The target is the regulator of nucleoside diphosphate kinase from Cyclobacterium.

Target sequence: MVPVIKTSDVKTILHLVNLLNPTEKTKEVGQLMREIHRARTVPDNEMPGGVIQLNSHFEIRFAESGQVIAMKLVTPKYADISQQKLSLFSPLGVALIGFREGESVEWSLPGGTRSIEILKVNDPESVPVSQ

Starting binder sequence: SLSKEEKKEALKKIVYEILDLFDALYVGKLAPYPFKKFDEDAAKKYGMDVNLVEEVGKELEKKLPEFKSIKSPEEYRKLAEKFIEEQAKKYGLN

Modelled complex:
Amino acid sequence: MVPVIKTSDVKTILHLVNLLNPTEKTKEVGQLMREIHRARTVPDNEMPGGVIQLNSHFEIRFAESGQVIAMKLVTPKYADISQQKLSLFSPLGVALIGFREGESVEWSLPGGTRSIEILKVNDPESVPVSQ
Amino acid sequence: SLSKEEKKEALKKIVYEILDLFDALYVGKLAPYPFKKFDEDAAKKYGMDVNLVEEVGKELEKKLPEFKSIKSPEEYRKLAEKFIEEQAKKYGLN
Repeated sequence: MVPVIKTSDVKTILHLVNLLNPTEKTKEVGQLMREIHRARTVPDNEMPGGVIQLNSHFEIRFAESGQVIAMKLVTPKYADISQQKLSLFSPLGVALIGFREGESVEWSLPGGTRSIEILKVNDPESVPVSQ
Repeated sequence: SLSKEEKKEALKKIVYEILDLFDALYVGKLAPYPFKKFDEDAAKKYGMDVNLVEEVGKELEKKLPEFKSIKSPEEYRKLAEKFIEEQAKKYGLN
């Protein structure tokens, strides 16, 4: 299963990683770079709907516990778990970027492998309307 | 109402759910514990006191550096089980 990532998000991620000092280049950042390398990169206007990308709102379920989490995927500067804003560089953010609703991803934790089901993805708001 | 054994089993499930949350969300780096909605949902799900769930999560957060230093699943589980036994003794569930 190959993640689908739009060109502008790839550029944003590469820029952010390039700004990290050595102590900030965690194993999760390394995994993110591997995922980007194997990803199918698409032009922004060809991005499929329902794929987790920067500024998506999404809902996932841990299959083992049934626990449901709803978050918005953001860059680290805007991360705030108390406001449901998940850093792209978090373990969960790295596991989910580029995957779409209805897919399940496996995620290796120190306590064992977890299965994460992507229940719902709302694309980023990109069109100004009466809001 | 739950027996001591049932409460201890609930505590074990709660601790592992909190650890999954810590691991997924970088708790301690991005935001401190507690998470009120999580605590309320877990308390309801397992029939436990919400204040107990919150206190367990706060105590577990103090151990977060130890958990993050562990690379072995067996050592991770041993540390988790040790913590669960300590909390069970603290709250009279053993």

All structures and binding effects described here are model predictions, not experimental findings.

## E17K and L25R

This variant is predicted to be strongly deleterious relative to the starting design, which remains the parent. Both positions lie in binder helix 1, where E17 rests against target S65 and L25 against target M71, I81 and L86. The variant cannot be placed reliably on the target. A charged arginine in that hydrophobic patch is a plausible cause, though the charge reversal at position 17 may also matter.

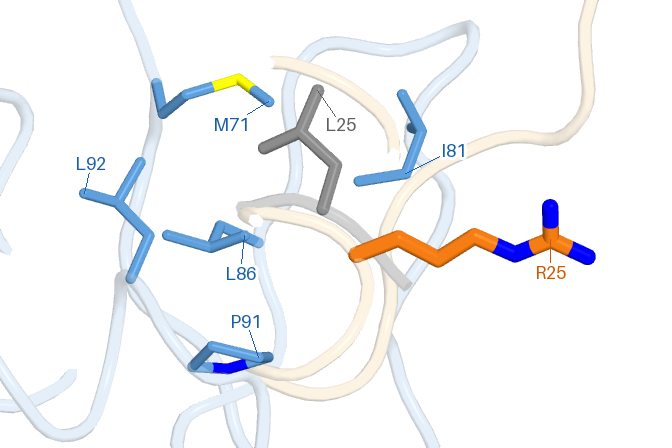
L25R near target M71, I81, L86 and L92, with the variant overlaid on the parent's pose, the old side chain gray, the new one orange and target residues blue. The close-ups each come from a single predicted structure, whose polar contacts are dashed; the text follows the consensus of the predictions, so the two can differ.

## D20T, L21K and Y26M

Together these replacements are expected to hurt. In the parent, D20 in helix 1 forms a salt bridge with target R114, L21 grazes target Q67 and I69, and loop residue Y26 just reaches target P91. No dependable binding mode emerges for the variant. Removing the acid and adding a lysine beside it may make the helix a poorer partner for R114.

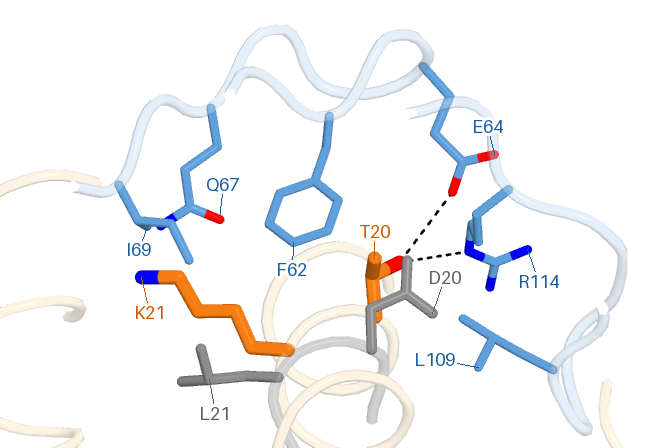
D20T and L21K with target F62, E64, Q67, I69, L109 and R114.

## F22L, L30P and K71S

The combination gives a predicted gain and becomes the parent. Binder positions 22, in helix 1, and 71, in a loop, have no consistent target contact before or after. Loop residue 30 loses a faint contact with target S87, and binder A31 leaves target I81. The contacts do not explain the gain, though proline might usefully stiffen the loop.

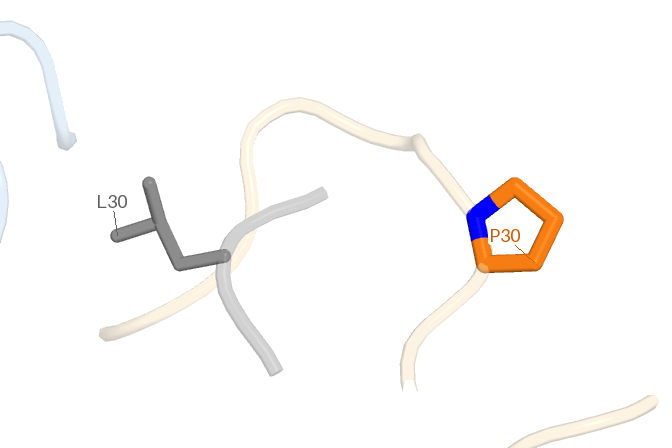
L30P, with the old binder overlaid on the new pose and no target residue close enough to draw.

## D20H, S72N and P73Q

This set is predicted to be deleterious. Binder H20 still meets target L109 and R114 and adds F62 and W107, but the salt bridge to R114 is gone. Loop residue N72 brushes target P110, and Q73 in helix 4 hydrogen-bonds to that proline's backbone. Elsewhere, binder K68 gains a salt bridge to target E28, while binder L21 loses target I69. The additions may not compensate for the missing charge pair and hydrophobic contact.

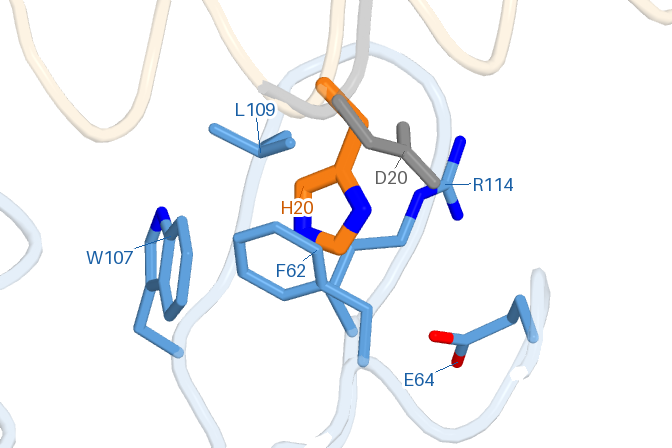
D20H among target F62, E64, W107, L109 and R114.

## L25S and N51D

The result is a predicted loss. Binder S25 keeps the leucine's contact with target I81, and position 51 in helix 3 stays out of the interface. Binder E17, D23 and A24 gain contacts with target Q67, W107 and S90 respectively, while L21 separates from target I69. A small polar serine probably covers this hydrophobic surface less well than leucine, although N51D could contribute.

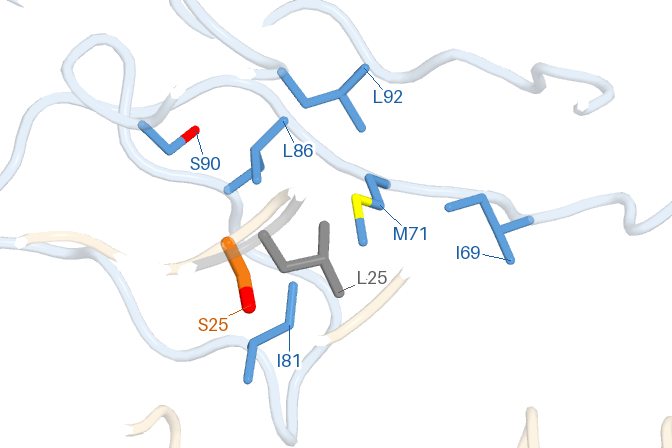
L25S with target I69, M71, I81, L86, S90 and L92.

## D49S and E61M

These replacements are expected to help greatly, and both are carried forward. Neither binder position 49, in a loop, nor position 61, in helix 3, has a lasting target contact in either design, so the interface offers no explanation. Removing two acidic side chains might act through the binder's fold or overall charge.

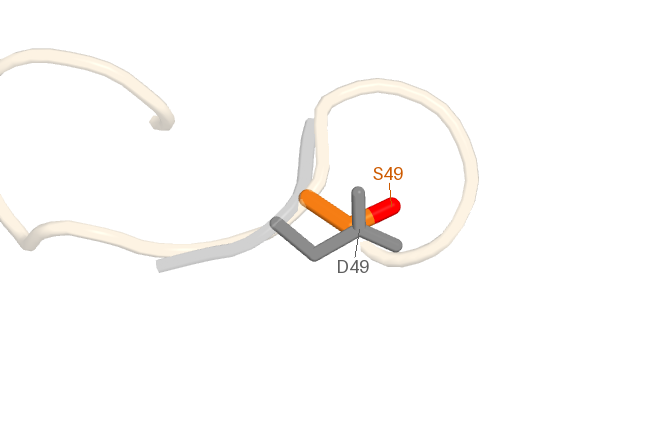
D49S, with no target residue near enough to be shown.

## L25V and F35K

A large predicted loss follows from this pair. The parent's L25 contacts target M71, I81 and L92, whereas the shorter valine meets I81 and L86. Loop residue F35 also lies against target I81, but lysine only skims S82. Among other shifts, binder E17 loses its hydrogen bond to target Q67 and binder L21 loses target I69. Thinner hydrophobic cover around I81 is a likely reason, and valine is also less suited to a helix.

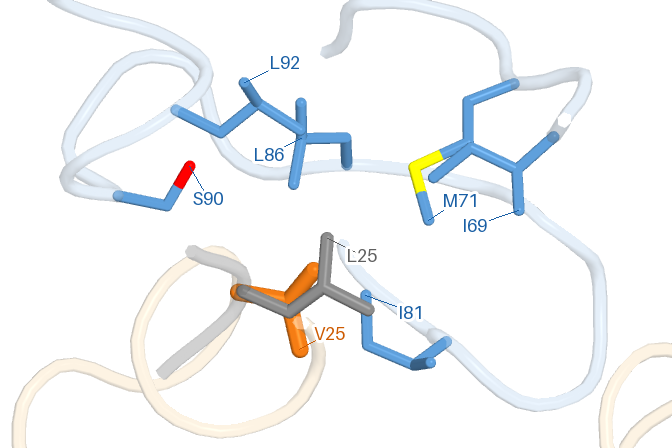
L25V beside target M71, I81, L86 and L92.

## D23S, A24E and L25M

This helix 1 variant is expected to hurt severely. In the parent, D23 leans on target L109 and L25 on target M71, I81 and L92. Between them, A24 fits against target F62 and W107 and makes a backbone-to-backbone hydrogen bond with L92. The variant has no reliable placement. Burying glutamate at so close and nonpolar a site is probably costly, but its effect cannot be separated from those of its neighbors.

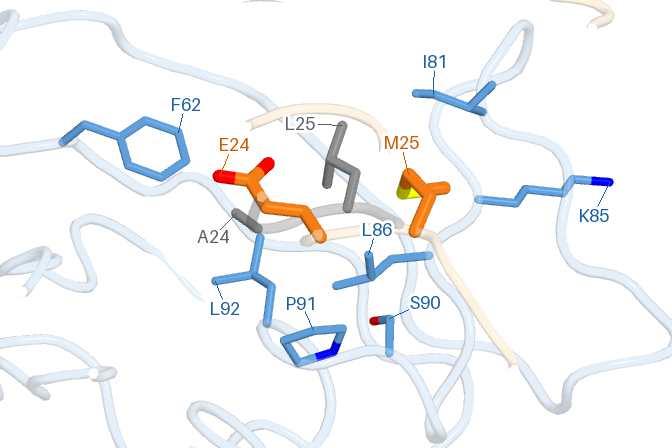
L25M and A24E with target F62, I81, L86, P91 and L92.

## K45V and Y76F

The pair is predicted to be highly deleterious. The parent's K45, in helix 2, hydrogen-bonds to the backbone of target S65, and Y76, in helix 4, sits against target P110. How the variant would dock is uncertain. Valine's side chain cannot supply the hydrogen bond, while phenylalanine keeps the ring and loses only the hydroxyl. K45V is the more drastic chemical change, but either could be responsible.

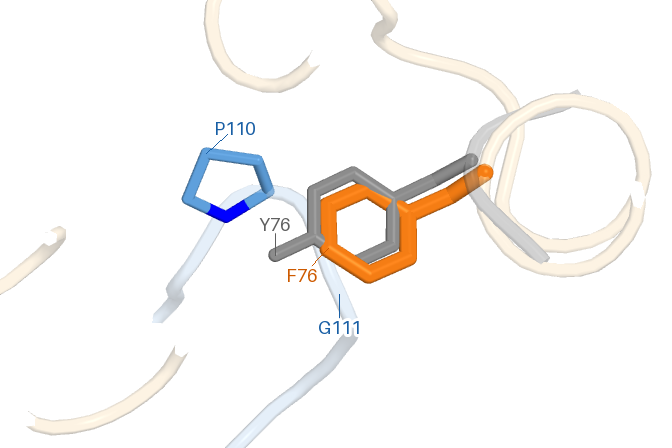
Y76F near target P110 and G111, with the variant overlaid on the parent's pose.

## L25S, P34N and K45E

Here the predicted loss is large. Firm contacts between binder L25 and target M71, I81 and L92 give way to glancing ones from serine. Binder E45 hydrogen-bonds to target Q67 in place of the S65 backbone. At binder loop position 34, asparagine gives up target I81 but forms hydrogen bonds with S82 and Q84. Binder V27 and F35 gain contacts too, while A24 loses target F62. The new polar interactions seem a poor trade for hydrophobic packing.

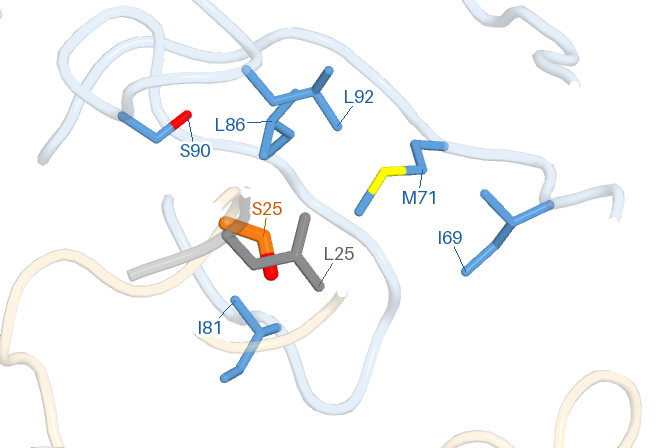
L25S amid target M71, I81, L86, S90 and L92.

## A24W, D41S and Y76M

This variant is expected to hurt. Binder W24 retains the backbone hydrogen bond to target L92 and spreads beyond F62 and W107 onto P91, L92, L109, R114 and I116. Binder S41, in helix 2, turns a marginal contact with target Q67 into a hydrogen bond, and M76 stays on target P110. However, binder D23 loses target L109 and binder L25 loses target M71. The bulky tryptophan may make its contacts at the expense of the helix's overall fit.

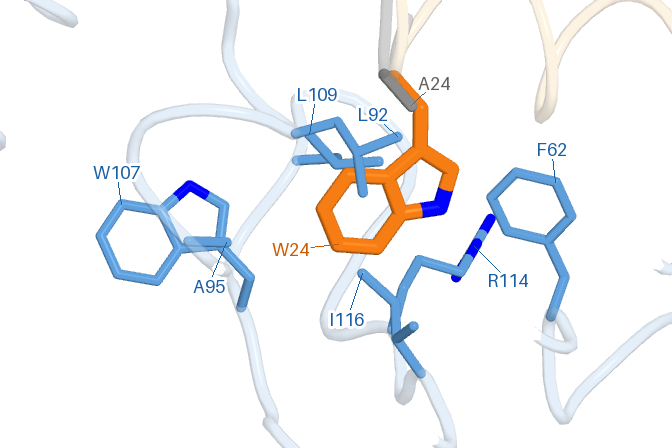
A24W with target F62, L92, W107, L109, R114 and I116.

## P34V and L52F

These replacements are predicted to be beneficial, and the variant becomes the parent. Binder V34 contacts target I81 and S82, as proline does, and position 52 in helix 3 remains off the interface. Binder E17 now hydrogen-bonds to target Q67 through its own backbone, and binder A24 loses target F62. These small shifts do not clearly account for the gain. Valine may let the loop settle against I81, or phenylalanine may improve the binder's internal packing.

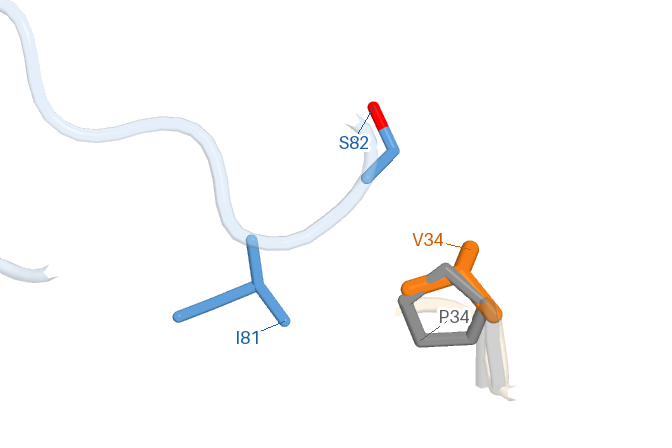
P34V next to target I81 and S82.

## L21S, D23V and K68Y

The three bring a large predicted loss. The parent's L21 and D23 rest on target I69 and L109 respectively, while K68 in helix 3 only grazes target P91. No well-defined complex is predicted for the variant. Serine would offer I69 little hydrophobic surface, and both serine and valine could weaken helix 1, though the added tyrosine may also interfere.

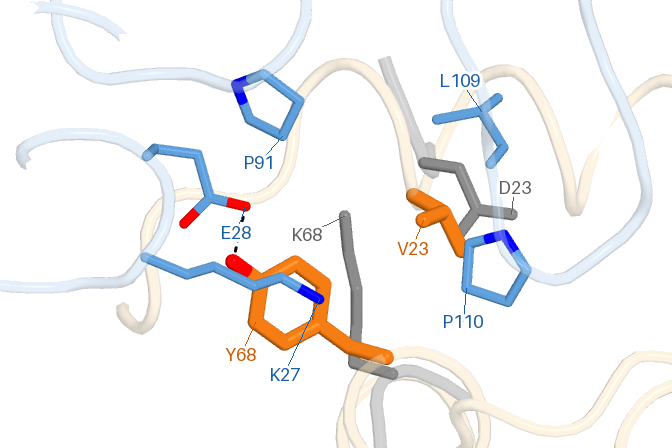
D23V and K68Y with target K27, E28, P91, L109 and P110.

## V27P and I70K

This pair of loop replacements is predicted to be deleterious. Binder V27 lightly touches target E28, F89 and P91, and proline retains the contacts with E28 and P91. Binder position 70 stays at the fringe of target P110. Such slight changes explain little, and the cost may lie in loop shape or in the binder's own packing.

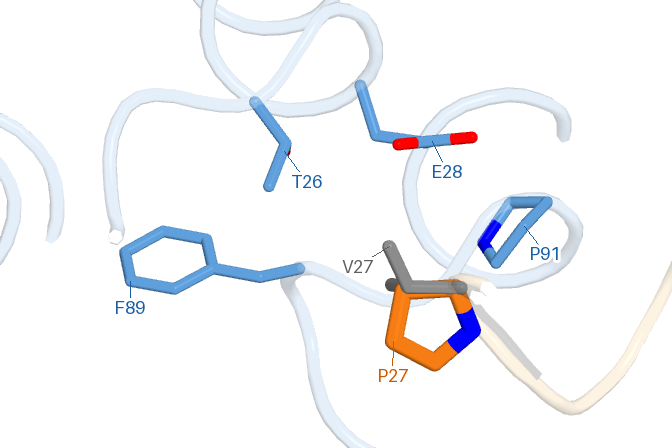
V27P near target T26, E28, F89 and P91.

## L21A and P73T

The outcome is a predicted loss. Shortening binder L21 to alanine replaces its packing against target I69 with faint contacts to Q67 and I69. Binder T73 hydrogen-bonds to the backbone of target P110, which P73 scarcely reaches. As in the variant containing P73Q, a bond to P110 accompanies reduced contact with I69, suggesting that the hydrophobic contact matters more or that proline itself suits position 73.

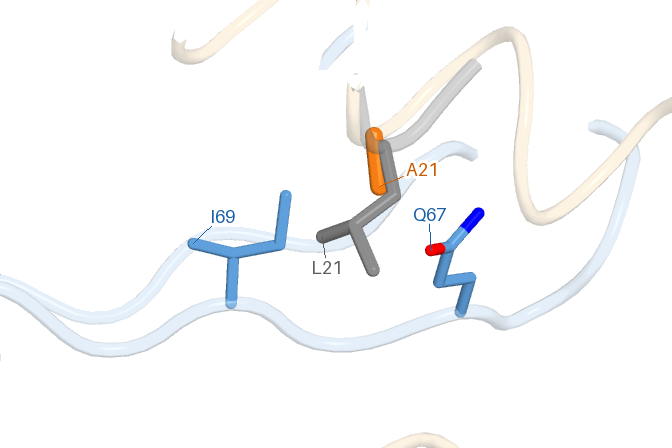
L21A beside target Q67 and I69.

## Y26H and K45I

These replacements are expected to hurt substantially. In this parent, Y26 lies against target I81 and K45 bonds to the backbone of target S65. The variant's position on the target is unresolved. Histidine is smaller and more polar than tyrosine, and isoleucine has no side-chain hydrogen-bond donor. The result fits the other losses involving K45, although none tests that position alone.

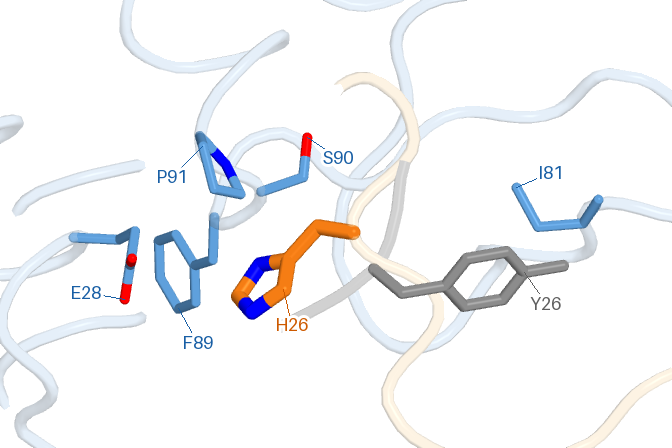
Y26H with target E28, I81, F89, S90 and P91.

## L25W, Y26F and P73F

This aromatic set is predicted to be strongly deleterious. The parent's L25 nestles against target M71 and I81, Y26 also meets I81, and P73 has only a passing contact with target P110. No trustworthy docking is obtained for the variant. Tryptophan may overfill a site suited to leucine, though the phenylalanines could also disturb the binder's loop or helix 4.

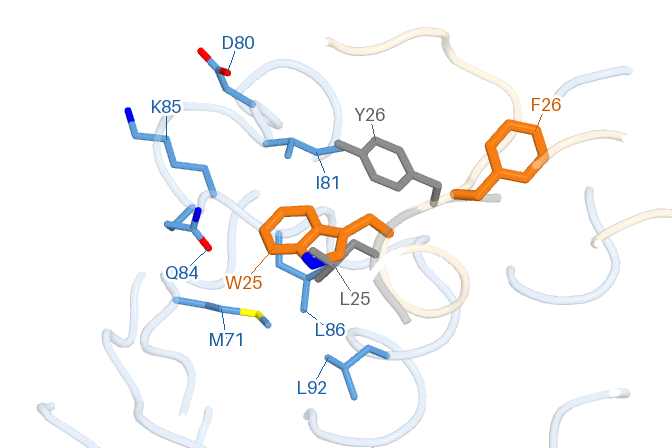
L25W and Y26F with target M71, I81, L86 and L92.

## What the predictions favor

The best design is the variant that introduces P34V and L52F, and it also carries F22L, L30P, D49S, E61M and K71S. It represents a large predicted gain over the start, with a confidently modelled interface.

Final binder sequence: SLSKEEKKEALKKIVYEILDLLDALYVGKPAPYVFKKFDEDAAKKYGMSVNFVEEVGKELMKKLPEFKSISSPEEYRKLAEKFIEEQAKKYGLN

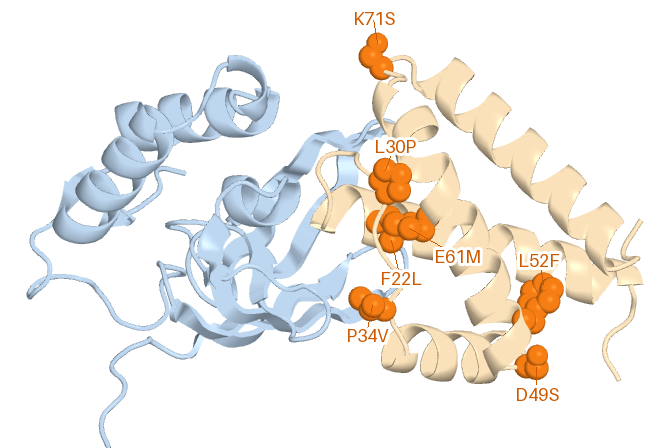
The whole final complex, with the target pale blue, the binder pale orange and side chains that differ from the start shown as orange spheres.

Of the retained replacements, only P34V steadily contacts the target. The predicted gains therefore seem to come from tuning the scaffold around a preserved interface. Because every variant combines replacements, preferences at single positions remain inferences.

The predictions favor an interface built on binder helix 1. It offers an acid at position 20 for target R114, leucine at 21 for target I69, and D23 against target L109. A small alanine at 24 fits against target W107 while its backbone bonds to L92. A medium-sized hydrophobic residue at 25, preferably leucine, covers target M71 and I81, and binder Y26, V34 and F35 add nonpolar surface around I81. At the edges, binder E17 and F38 meet target Q67, lysine at 45 donates a hydrogen bond to the target S65 backbone, and the ring of Y76 lies on target P110 and G111.

The predictions disfavor variants that put charge or bulk at binder positions 24 and 25, shrink either leucine, remove the acid at 20 or the lysine at 45, or trade hydrophobic cover of target I81 for polar contacts.